The target was the bacterial SCP orthologue domain-containing protein from Actinomycetes, possibly a single domain of it: MSDLRADLLAVAEWLRDEATPAPDRKVLAAAVRTSARALAKDAPGKSVEVRVPPFVAVQCISGPRHTRGTPPNVVETDARTWLLLATGLLTFEKAVEETRVMASGSRASEVAQWLPLLPL

The starting design was a 92-residue minibinder: MTKEELIQEAFSVGDKAAAYYLKFLYKGYYPRFTEEQKSIFDSLFKLIRWMMHNEDEEELMKKSKEELRDLIETLKRYLKAFKEINEYVEEQ

Structure prediction before any mutation:
């Protein structure tokens, strides 16, 4: 059983200062997986896919599933950027602007309404 | 090598391959790939998706050592190919 607060606090120093040594892979993976799954629990549904390669992909946000023949709704990013979003140290709008998140499909930006998951 | 050591090697190689995948995604390199390079990229994307759903240590412990060695070899071939694709695109 994962604890969102404990997992995010374990990486918090690194999130606040990139010069801090990166966490062990097990600690990083736990933070990424627990926080992504928390999003899916807070916003259940299959309208948007959030991908944090290579650790996790979740479906979230209510409404109709992706319509065949239209672009799927996807948010895709690296682990550190995802954790910055989950903790509010980076906004979704700024991450997209700086090309630190790839958001595609007309509903992908709705993920921002559910962030942060746990403000640091 | 123990199974645990093989799993850590698979993680190490997989993480490097995923870093190239994310770089190509962020940089928008896909349209610049040759058709062969697109095929390679598409194949690794499927492996990365599998990893996102199945890569945790518990699931990998269910594999034999032979299966883990095969996975590592596959990841290493993709990593080498991605390094070569990266060099190709950045020379354009």
């Amino acid at each position: 059983m994962s604890d969102l607060r404990a997992d995010l606090l374990a990486v918090a120093e690194w999130l606040r200062d990139e010069a801090t040594p990166a966490p062990d892979r097990k600690v990083l993976a736990a933070a990424v997986r627990t926080s992504a799954r928390a999003l899916a629990k807070d916003a259940p549904g299959k309208s948007v896919e959030v991908r944090v390669p290579p650790f996790v992909a979740v479906q979230c946000i209510s409404g109709p599933r992706h319509t065949r023949g239209t672009p799927p709704n996807v948010v895709e990013t690296d682990a550190r950027t995802w954790l910055l979003l989950a903790t509010g140290l980076l906004t979704f709008e700024k991450a997209v602007e700086e090309t630190r998140v790839m958001a595609s499909g007309s509903r992908a930006s709705e993920v921002a309404q559910w962030l942060p998951l746990l403000p640091l | 090598m123990t199974k645990e050591e093989l799993i850590q090697e698979a993680f190490s190689v997989g993480d490097k391959a995923a870093a190239y995948y994310l770089k190509f995604l962020y940089k928008g390199y896909y349209p610049r790939f040759t058709e062969e390079q697109k095929s390679i990229f598409d194949s690794l994307f499927k492996l990365i998706r599998w990893m996102m759903h199945n890569e945790d240590e518990e699931e990998l412990m269910k594999k034999s050592k032979e299966e883990l060695r095969d996975l590592i070899e596959t990841l290493k071939r993709y990593l080498k190919a991605f390094k070569e694709i990266n060099e190709y695109v950045e020379e354009q």

The site centred on the target's Pro53 and Pro54 loop and the adjoining strands. It extended to the target's Glu76, Thr77, Asp78, Arg100 and Met102, and to two helical arginines, Arg25 and Arg33. The binder met this surface with its first two helices and a loop.

Every structure here, and every gain, loss or lack of change, was computed rather than measured. Each mutant was made from, and compared with, the incumbent, meaning the best design up to that point.

## Mutant 1: Tyr26 to leucine

Leucine in place of Tyr26, on the binder's first helix, was predicted to improve binding greatly. The tyrosine had hydrogen-bonded to the target's Thr77 and Asp78 and to the backbone of Asp78 and Arg100, while resting against Arg100 and Met102. Leucine gave up those bonds, kept the packing and added the target's Val101. The binder's Ile48 also settled against the target's Pro53. A compact nonpolar side chain probably fitted this patch better, despite the lost hydrogen bonds. This mutant became the incumbent.

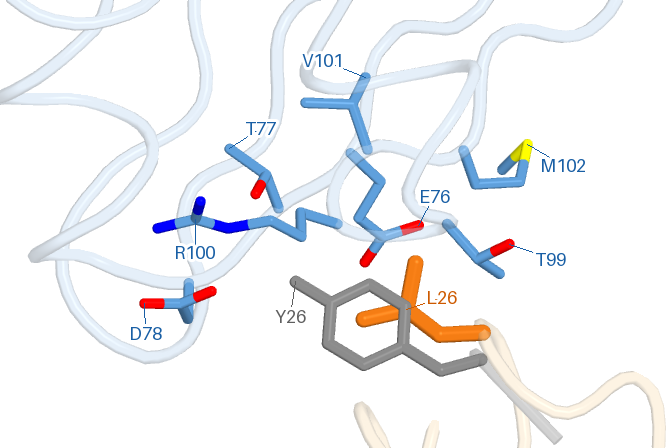
Leucine (orange) in place of Tyr26 (gray), with target residues in blue, including Thr77, Asp78, Arg100, Val101 and Met102. These views use one predicted model apiece and draw its polar contacts as dashes; the text counts only contacts that most of the models share.

## Mutant 2: Tyr21 to glutamate

With glutamate in place of Tyr21, also on the first helix, predicted binding was far weaker. The tyrosine had lain against the target's Pro53 and Glu76 and hydrogen-bonded to the latter. Glutamate lost these contacts and put one negative charge beside another. Among other shifts, the binder's Leu22 and Ile48 came away from Pro53. Repulsion and lost packing probably both contributed.

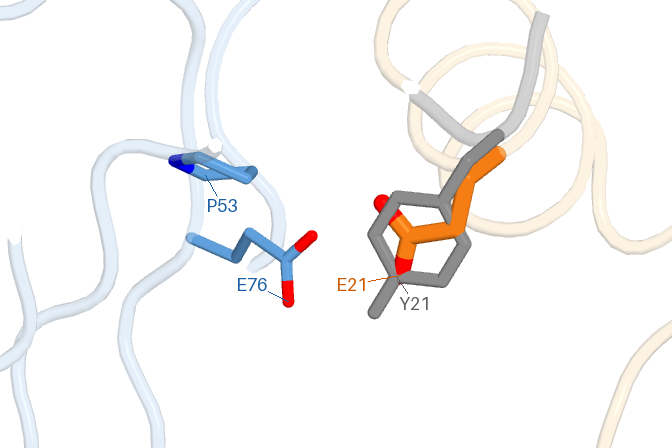
Glutamate in place of Tyr21, with the target's Pro53 and Glu76.

## Mutant 3: Met52 to valine

Valine in place of Met52, on the second helix, was predicted to impair binding severely. Methionine had stretched across the target's Arg51, Pro53, Pro54, Val56 and Ala57, with a backbone-to-backbone hydrogen bond to Pro54. Valine kept only the packing on Pro54, Val56 and Ala57, and the binder's Met51 lost its hold on Pro54. Valine, which branches close to the backbone, was probably too short for this space.

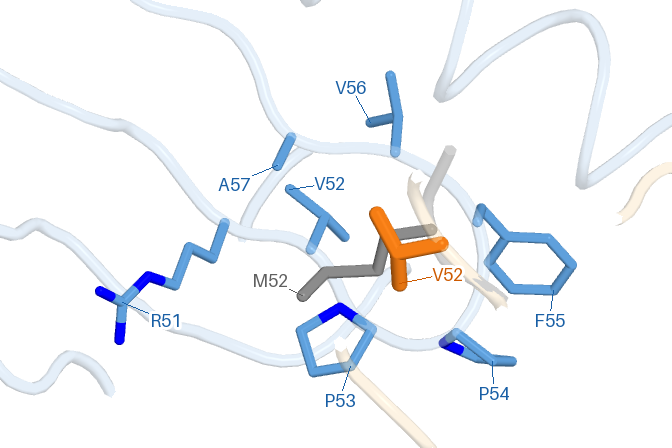
Valine in place of Met52, with the target's Arg51 through Ala57.

## Mutant 4: Met51 to valine

The mutant with valine in place of Met51 was predicted to bind more weakly. This second-helix methionine had pressed against the target's Pro54, which valine only grazed. Shorter reach was a likely cause, although valine's poor fit to helical backbones may have added to it.

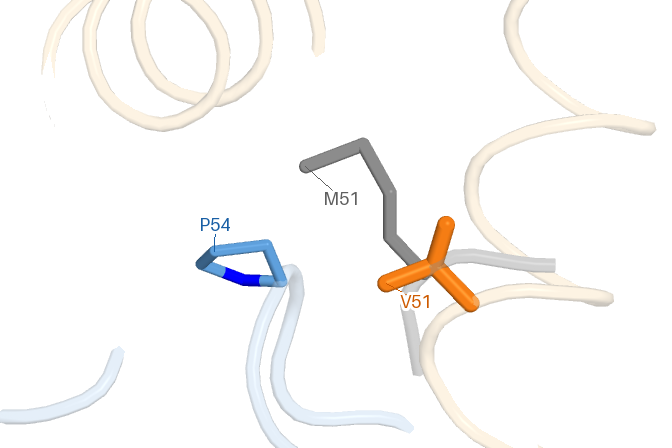
Valine in place of Met51, with the target's Pro54.

## Mutant 5: Phe11 to leucine

Leucine in place of Phe11, on the first helix, left predicted binding about the same. Both side chains leaned on the target's Arg25. Arginine offers a nonpolar stem as well as a charged tip, and contact with it apparently needed no aromatic ring. The incumbent kept Phe11.

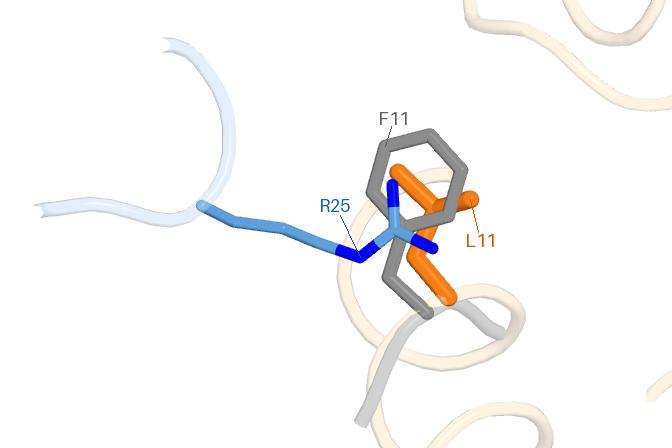
Leucine in place of Phe11, with the target's Arg25.

## Mutant 6: Phe45 to glutamate

With glutamate in place of Phe45, the design was about as likely to bind, by the model. This second-helix position switched from packing against the target's Arg51 to forming a salt bridge with it, and the binder's His53 met the target's Ala57. The charge pair may simply have offset the lost packing, and the mutation was not retained.

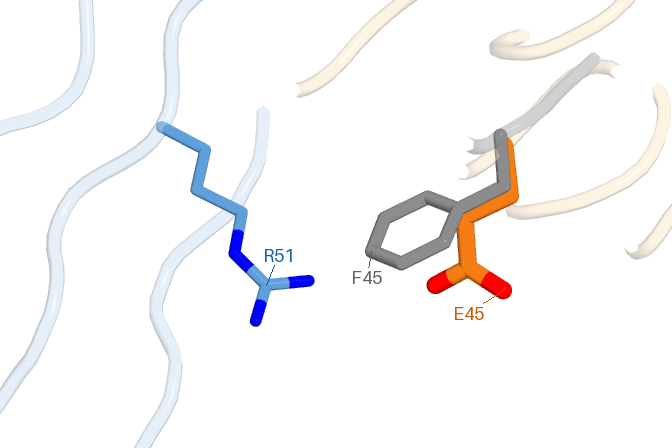
Glutamate in place of Phe45, with the target's Arg51.

## Mutant 7: Tyr21 to phenylalanine

Phenylalanine in place of Tyr21 was predicted to impair binding. Removing just the hydroxyl abolished the hydrogen bond to the target's Glu76, and the ring then scarcely reached either Glu76 or Pro53. This suggested that the hydroxyl helped seat the ring. The penalty was smaller than with glutamate, which had also removed the ring and added an opposing acid.

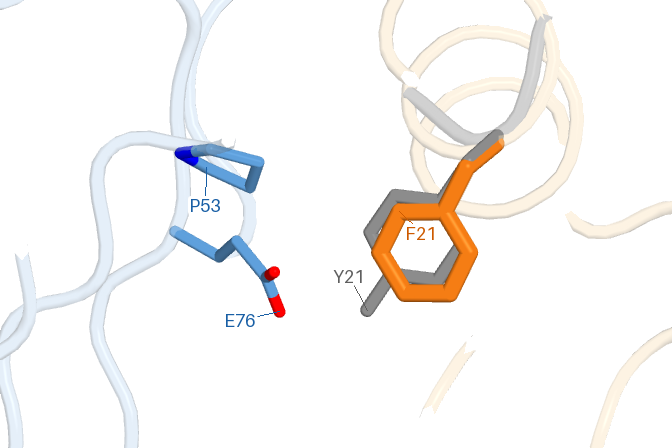
Phenylalanine in place of Tyr21, with the target's Pro53 and Glu76.

## Mutant 8: Glu55 to phenylalanine

The mutant with phenylalanine in place of Glu55, in the loop after the second helix, was predicted to bind more tightly. Glutamate had formed salt bridges with the target's Arg25 and Arg33. Phenylalanine instead lay against the target's Pro54 and made a backbone hydrogen bond to Arg33, while the binder's His53 gained contact with the target's Ala57. Exposed salt bridges often contribute little because water competes for the charges, so covering the proline may have been worth more. This mutant, carrying Leu26 and Phe55, became the incumbent.

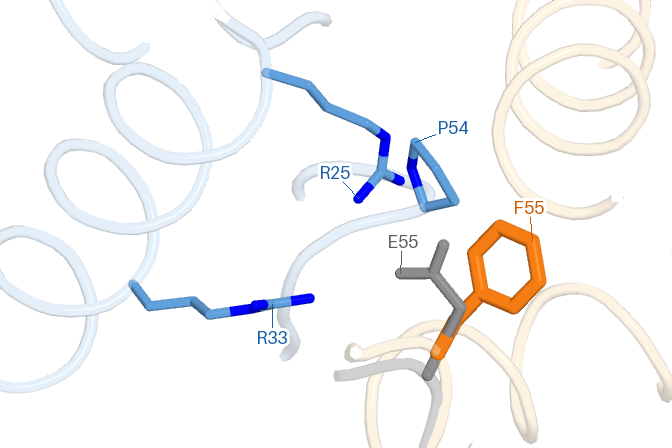
Phenylalanine in place of Glu55, with the target's Arg25, Arg33 and Pro54.

## Mutant 9: Phe11 to tyrosine

Tyrosine in place of Phe11 made little difference to predicted binding and was not kept. Either ring rested on the target's Arg25. The binder's Phe55 lost its contacts with the target's Arg33 and Pro54 at no evident cost, so those contacts may not fully explain the preceding gain.

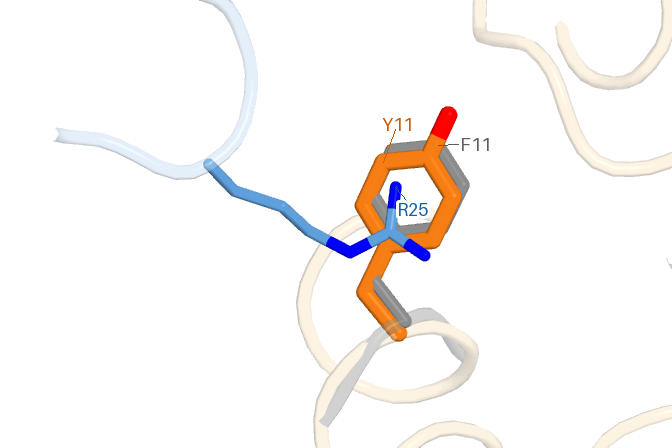
Tyrosine in place of Phe11, with the target's Arg25.

## Mutant 10: Arg49 to glutamate

With glutamate in place of Arg49, on the second helix, predicted binding was essentially unchanged. Arginine had formed a salt bridge with the target's Glu49 while sitting near the target's positive Arg51. Glutamate reversed the arrangement, pairing with Arg51 and approaching the negative Glu49. Either charge thus met both attraction and repulsion, which plausibly balanced. The incumbent stood.

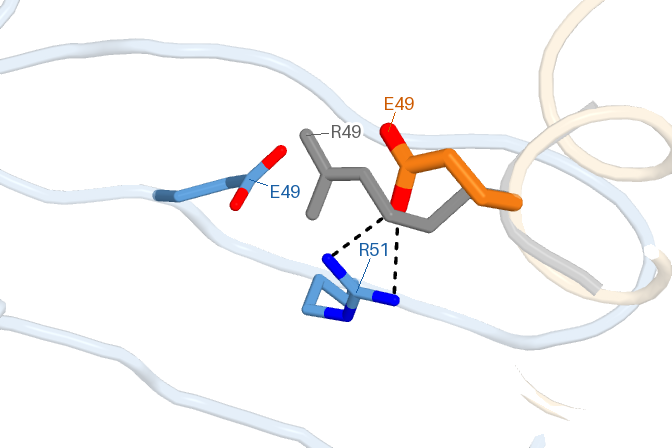
Glutamate in place of Arg49, with the target's Glu49 and Arg51.

## Mutant 11: Arg69 to glutamate

Glutamate in place of Arg69 was predicted neither to improve nor to impair binding appreciably. The position lay on the fourth helix, where neither side chain made lasting contact with the target, probably leaving the charge reversal little to act on. Arg69 stayed.

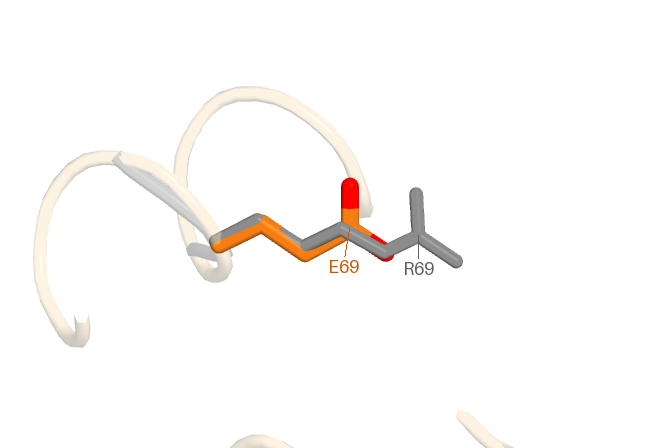
Glutamate in place of Arg69, with no target residue near enough to be drawn.

## Mutant 12: Phe45 to tyrosine

The mutant with tyrosine in place of Phe45 was predicted to bind about as tightly as the incumbent. A hydrogen bond to the target's Arg51 replaced the ring's packing, and the binder's Arg49 came to rest against that same arginine. Packing, a salt bridge and a hydrogen bond seemed interchangeable here, and Phe45 remained.

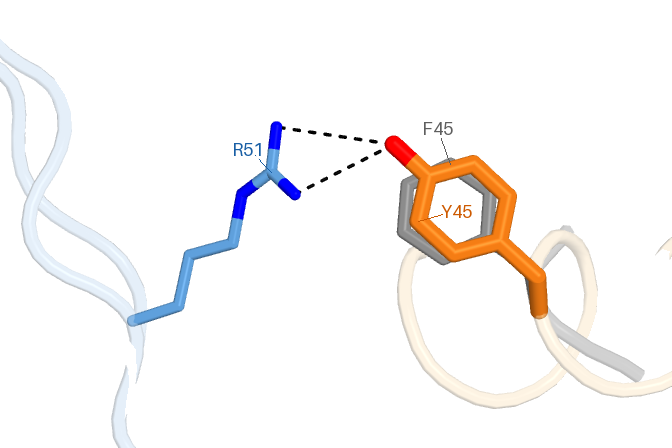
Tyrosine in place of Phe45, with the target's Arg51.

## Mutant 13: Leu25 to lysine

Lysine in place of Leu25, on the first helix, left the design about as likely to bind, by the model. Leucine had touched the target's Glu76 and Met102. Lysine traded that packing for a salt bridge to Glu76 but came close to the target's positive Arg51. The binder's Ala18 also met the target's Pro53, while its Leu22 shifted from Pro53 to Glu76. Gains and losses appeared to cancel, and leucine was retained.

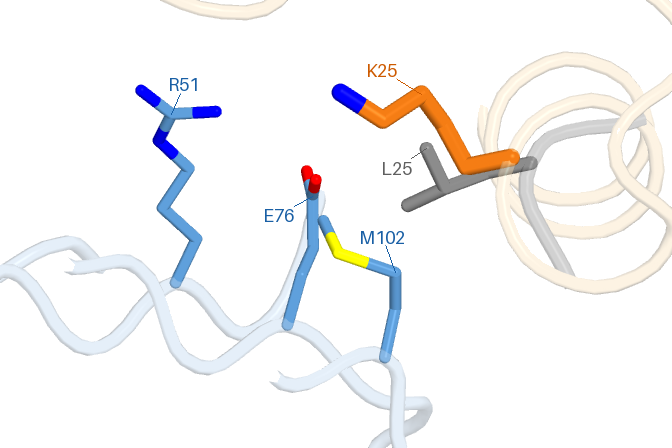
Lysine in place of Leu25, with the target's Arg51, Glu76 and Met102.

## Mutant 14: Arg49 to tyrosine

With tyrosine in place of Arg49, predicted binding held roughly steady. Tyrosine hydrogen-bonded to and lay against the target's Glu49, replacing the salt bridge and removing the positive charge near the target's Arg51. This looked like an even exchange, and it was not carried forward.

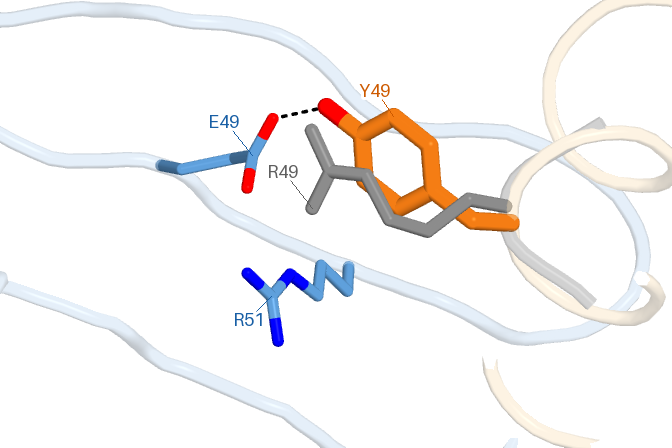
Tyrosine in place of Arg49, with the target's Glu49 and Arg51.

## Mutant 15: Arg49 to lysine

Lysine in place of Arg49 had no clear effect on predicted binding. Unlike arginine, lysine did not consistently engage the target's Glu49, Arg51 or any other target residue. Together with the glutamate and tyrosine results, this implied that the position contributed little overall. The incumbent kept its arginine.

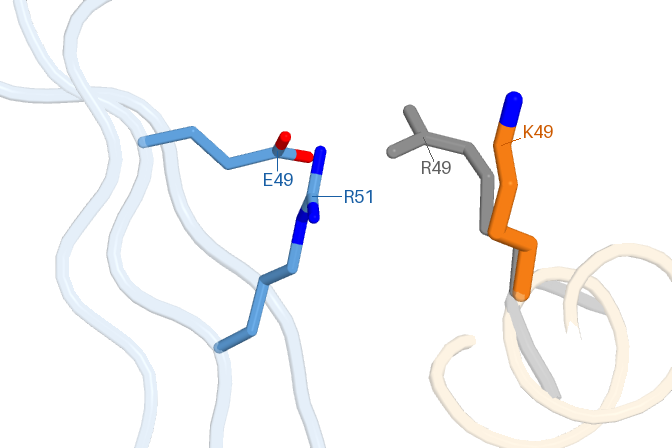
Lysine in place of Arg49, with the target's Glu49 and Arg51.

## Mutant 16: Met52 to tyrosine

The mutant with tyrosine in place of Met52 was predicted to bind much like the incumbent, and did not replace it. Tyrosine lost methionine's contact with the target's Arg51 but still covered Pro53, Pro54, Val56 and Ala57. The binder's Leu22 and Ile48 left Pro53, and its Tyr21 stopped packing against the target's Glu76, without evident penalty. Since valine had lost both Arg51 and Pro53, reaching Pro53 from this position seemed the more important.

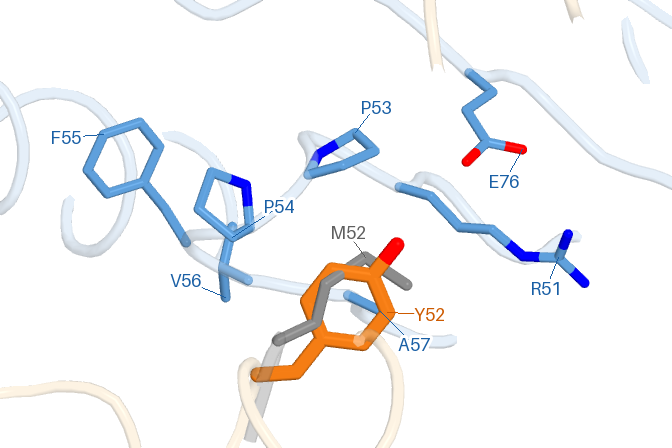
Tyrosine in place of Met52, with the target's Arg51, Pro53 through Ala57, and Glu76.

## Mutant 17: Met52 to leucine

Leucine in place of Met52 left predicted binding about level. It reached the same target residues as methionine: Arg51, Pro53, Pro54, Val56 and Ala57. Nearby, the binder's Arg49 took over from Phe45 in packing against Arg51. The result supported the inference that this position needed reach and bulk more than methionine itself. The incumbent was unchanged.

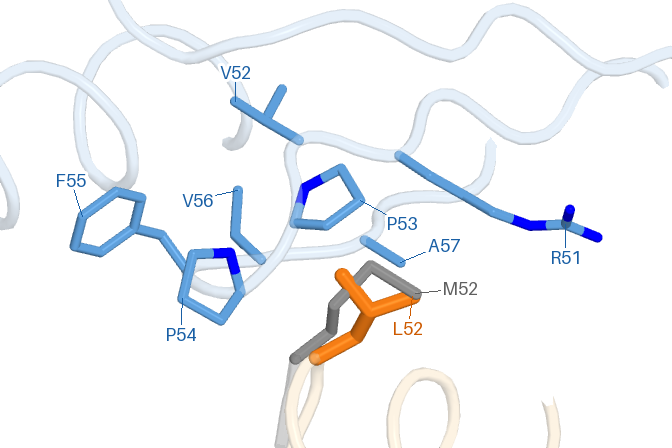
Leucine in place of Met52, with the target's Arg51 through Ala57.

## The final design and what the target favored

The best design overall was mutant 8, with leucine in place of Tyr26 and phenylalanine in place of Glu55. It was predicted to bind far more tightly than the start, and its interface was modelled with confidence.

Its sequence was: MTKEELIQEAFSVGDKAAAYYLKFLLKGYYPRFTEEQKSIFDSLFKLIRWMMHNFDEEELMKKSKEELRDLIETLKRYLKAFKEINEYVEEQ

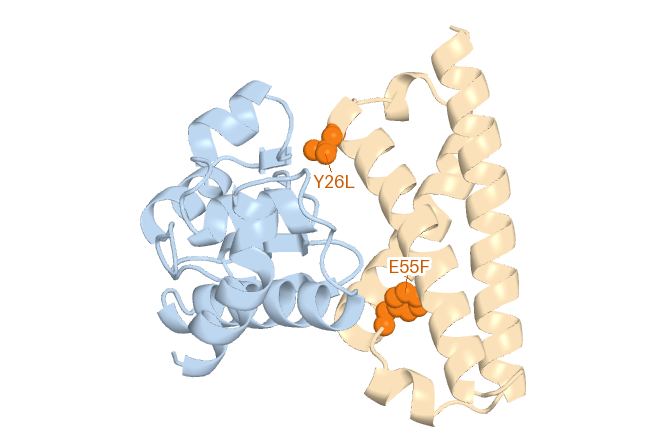
The final complex, with the target pale blue, the binder pale orange and the binder's Leu26 and Phe55 as orange spheres.

The predictions favored nonpolar cover over the target's Pro53 and Pro54. On the binder, that meant methionine at 51, a side chain with enough reach at 52 (methionine, leucine or tyrosine), and phenylalanine over glutamate at 55, although the reason for that last preference was less certain. They also favored leucine at binder position 26, against the target's Arg100, Val101 and Met102, and tyrosine at 21, whose hydroxyl bonded to the target's Glu76.

Binder positions 11, 25, 45, 49 and 69 tolerated every mutation tried, and new salt bridges at 25, 45 and 49 brought no predicted gain. The choices to avoid, by the model, were valine at 51 or 52, a return to tyrosine at 26 or glutamate at 55, and loss of the hydroxyl at 21, above all by placing an acid there beside the target's Glu76.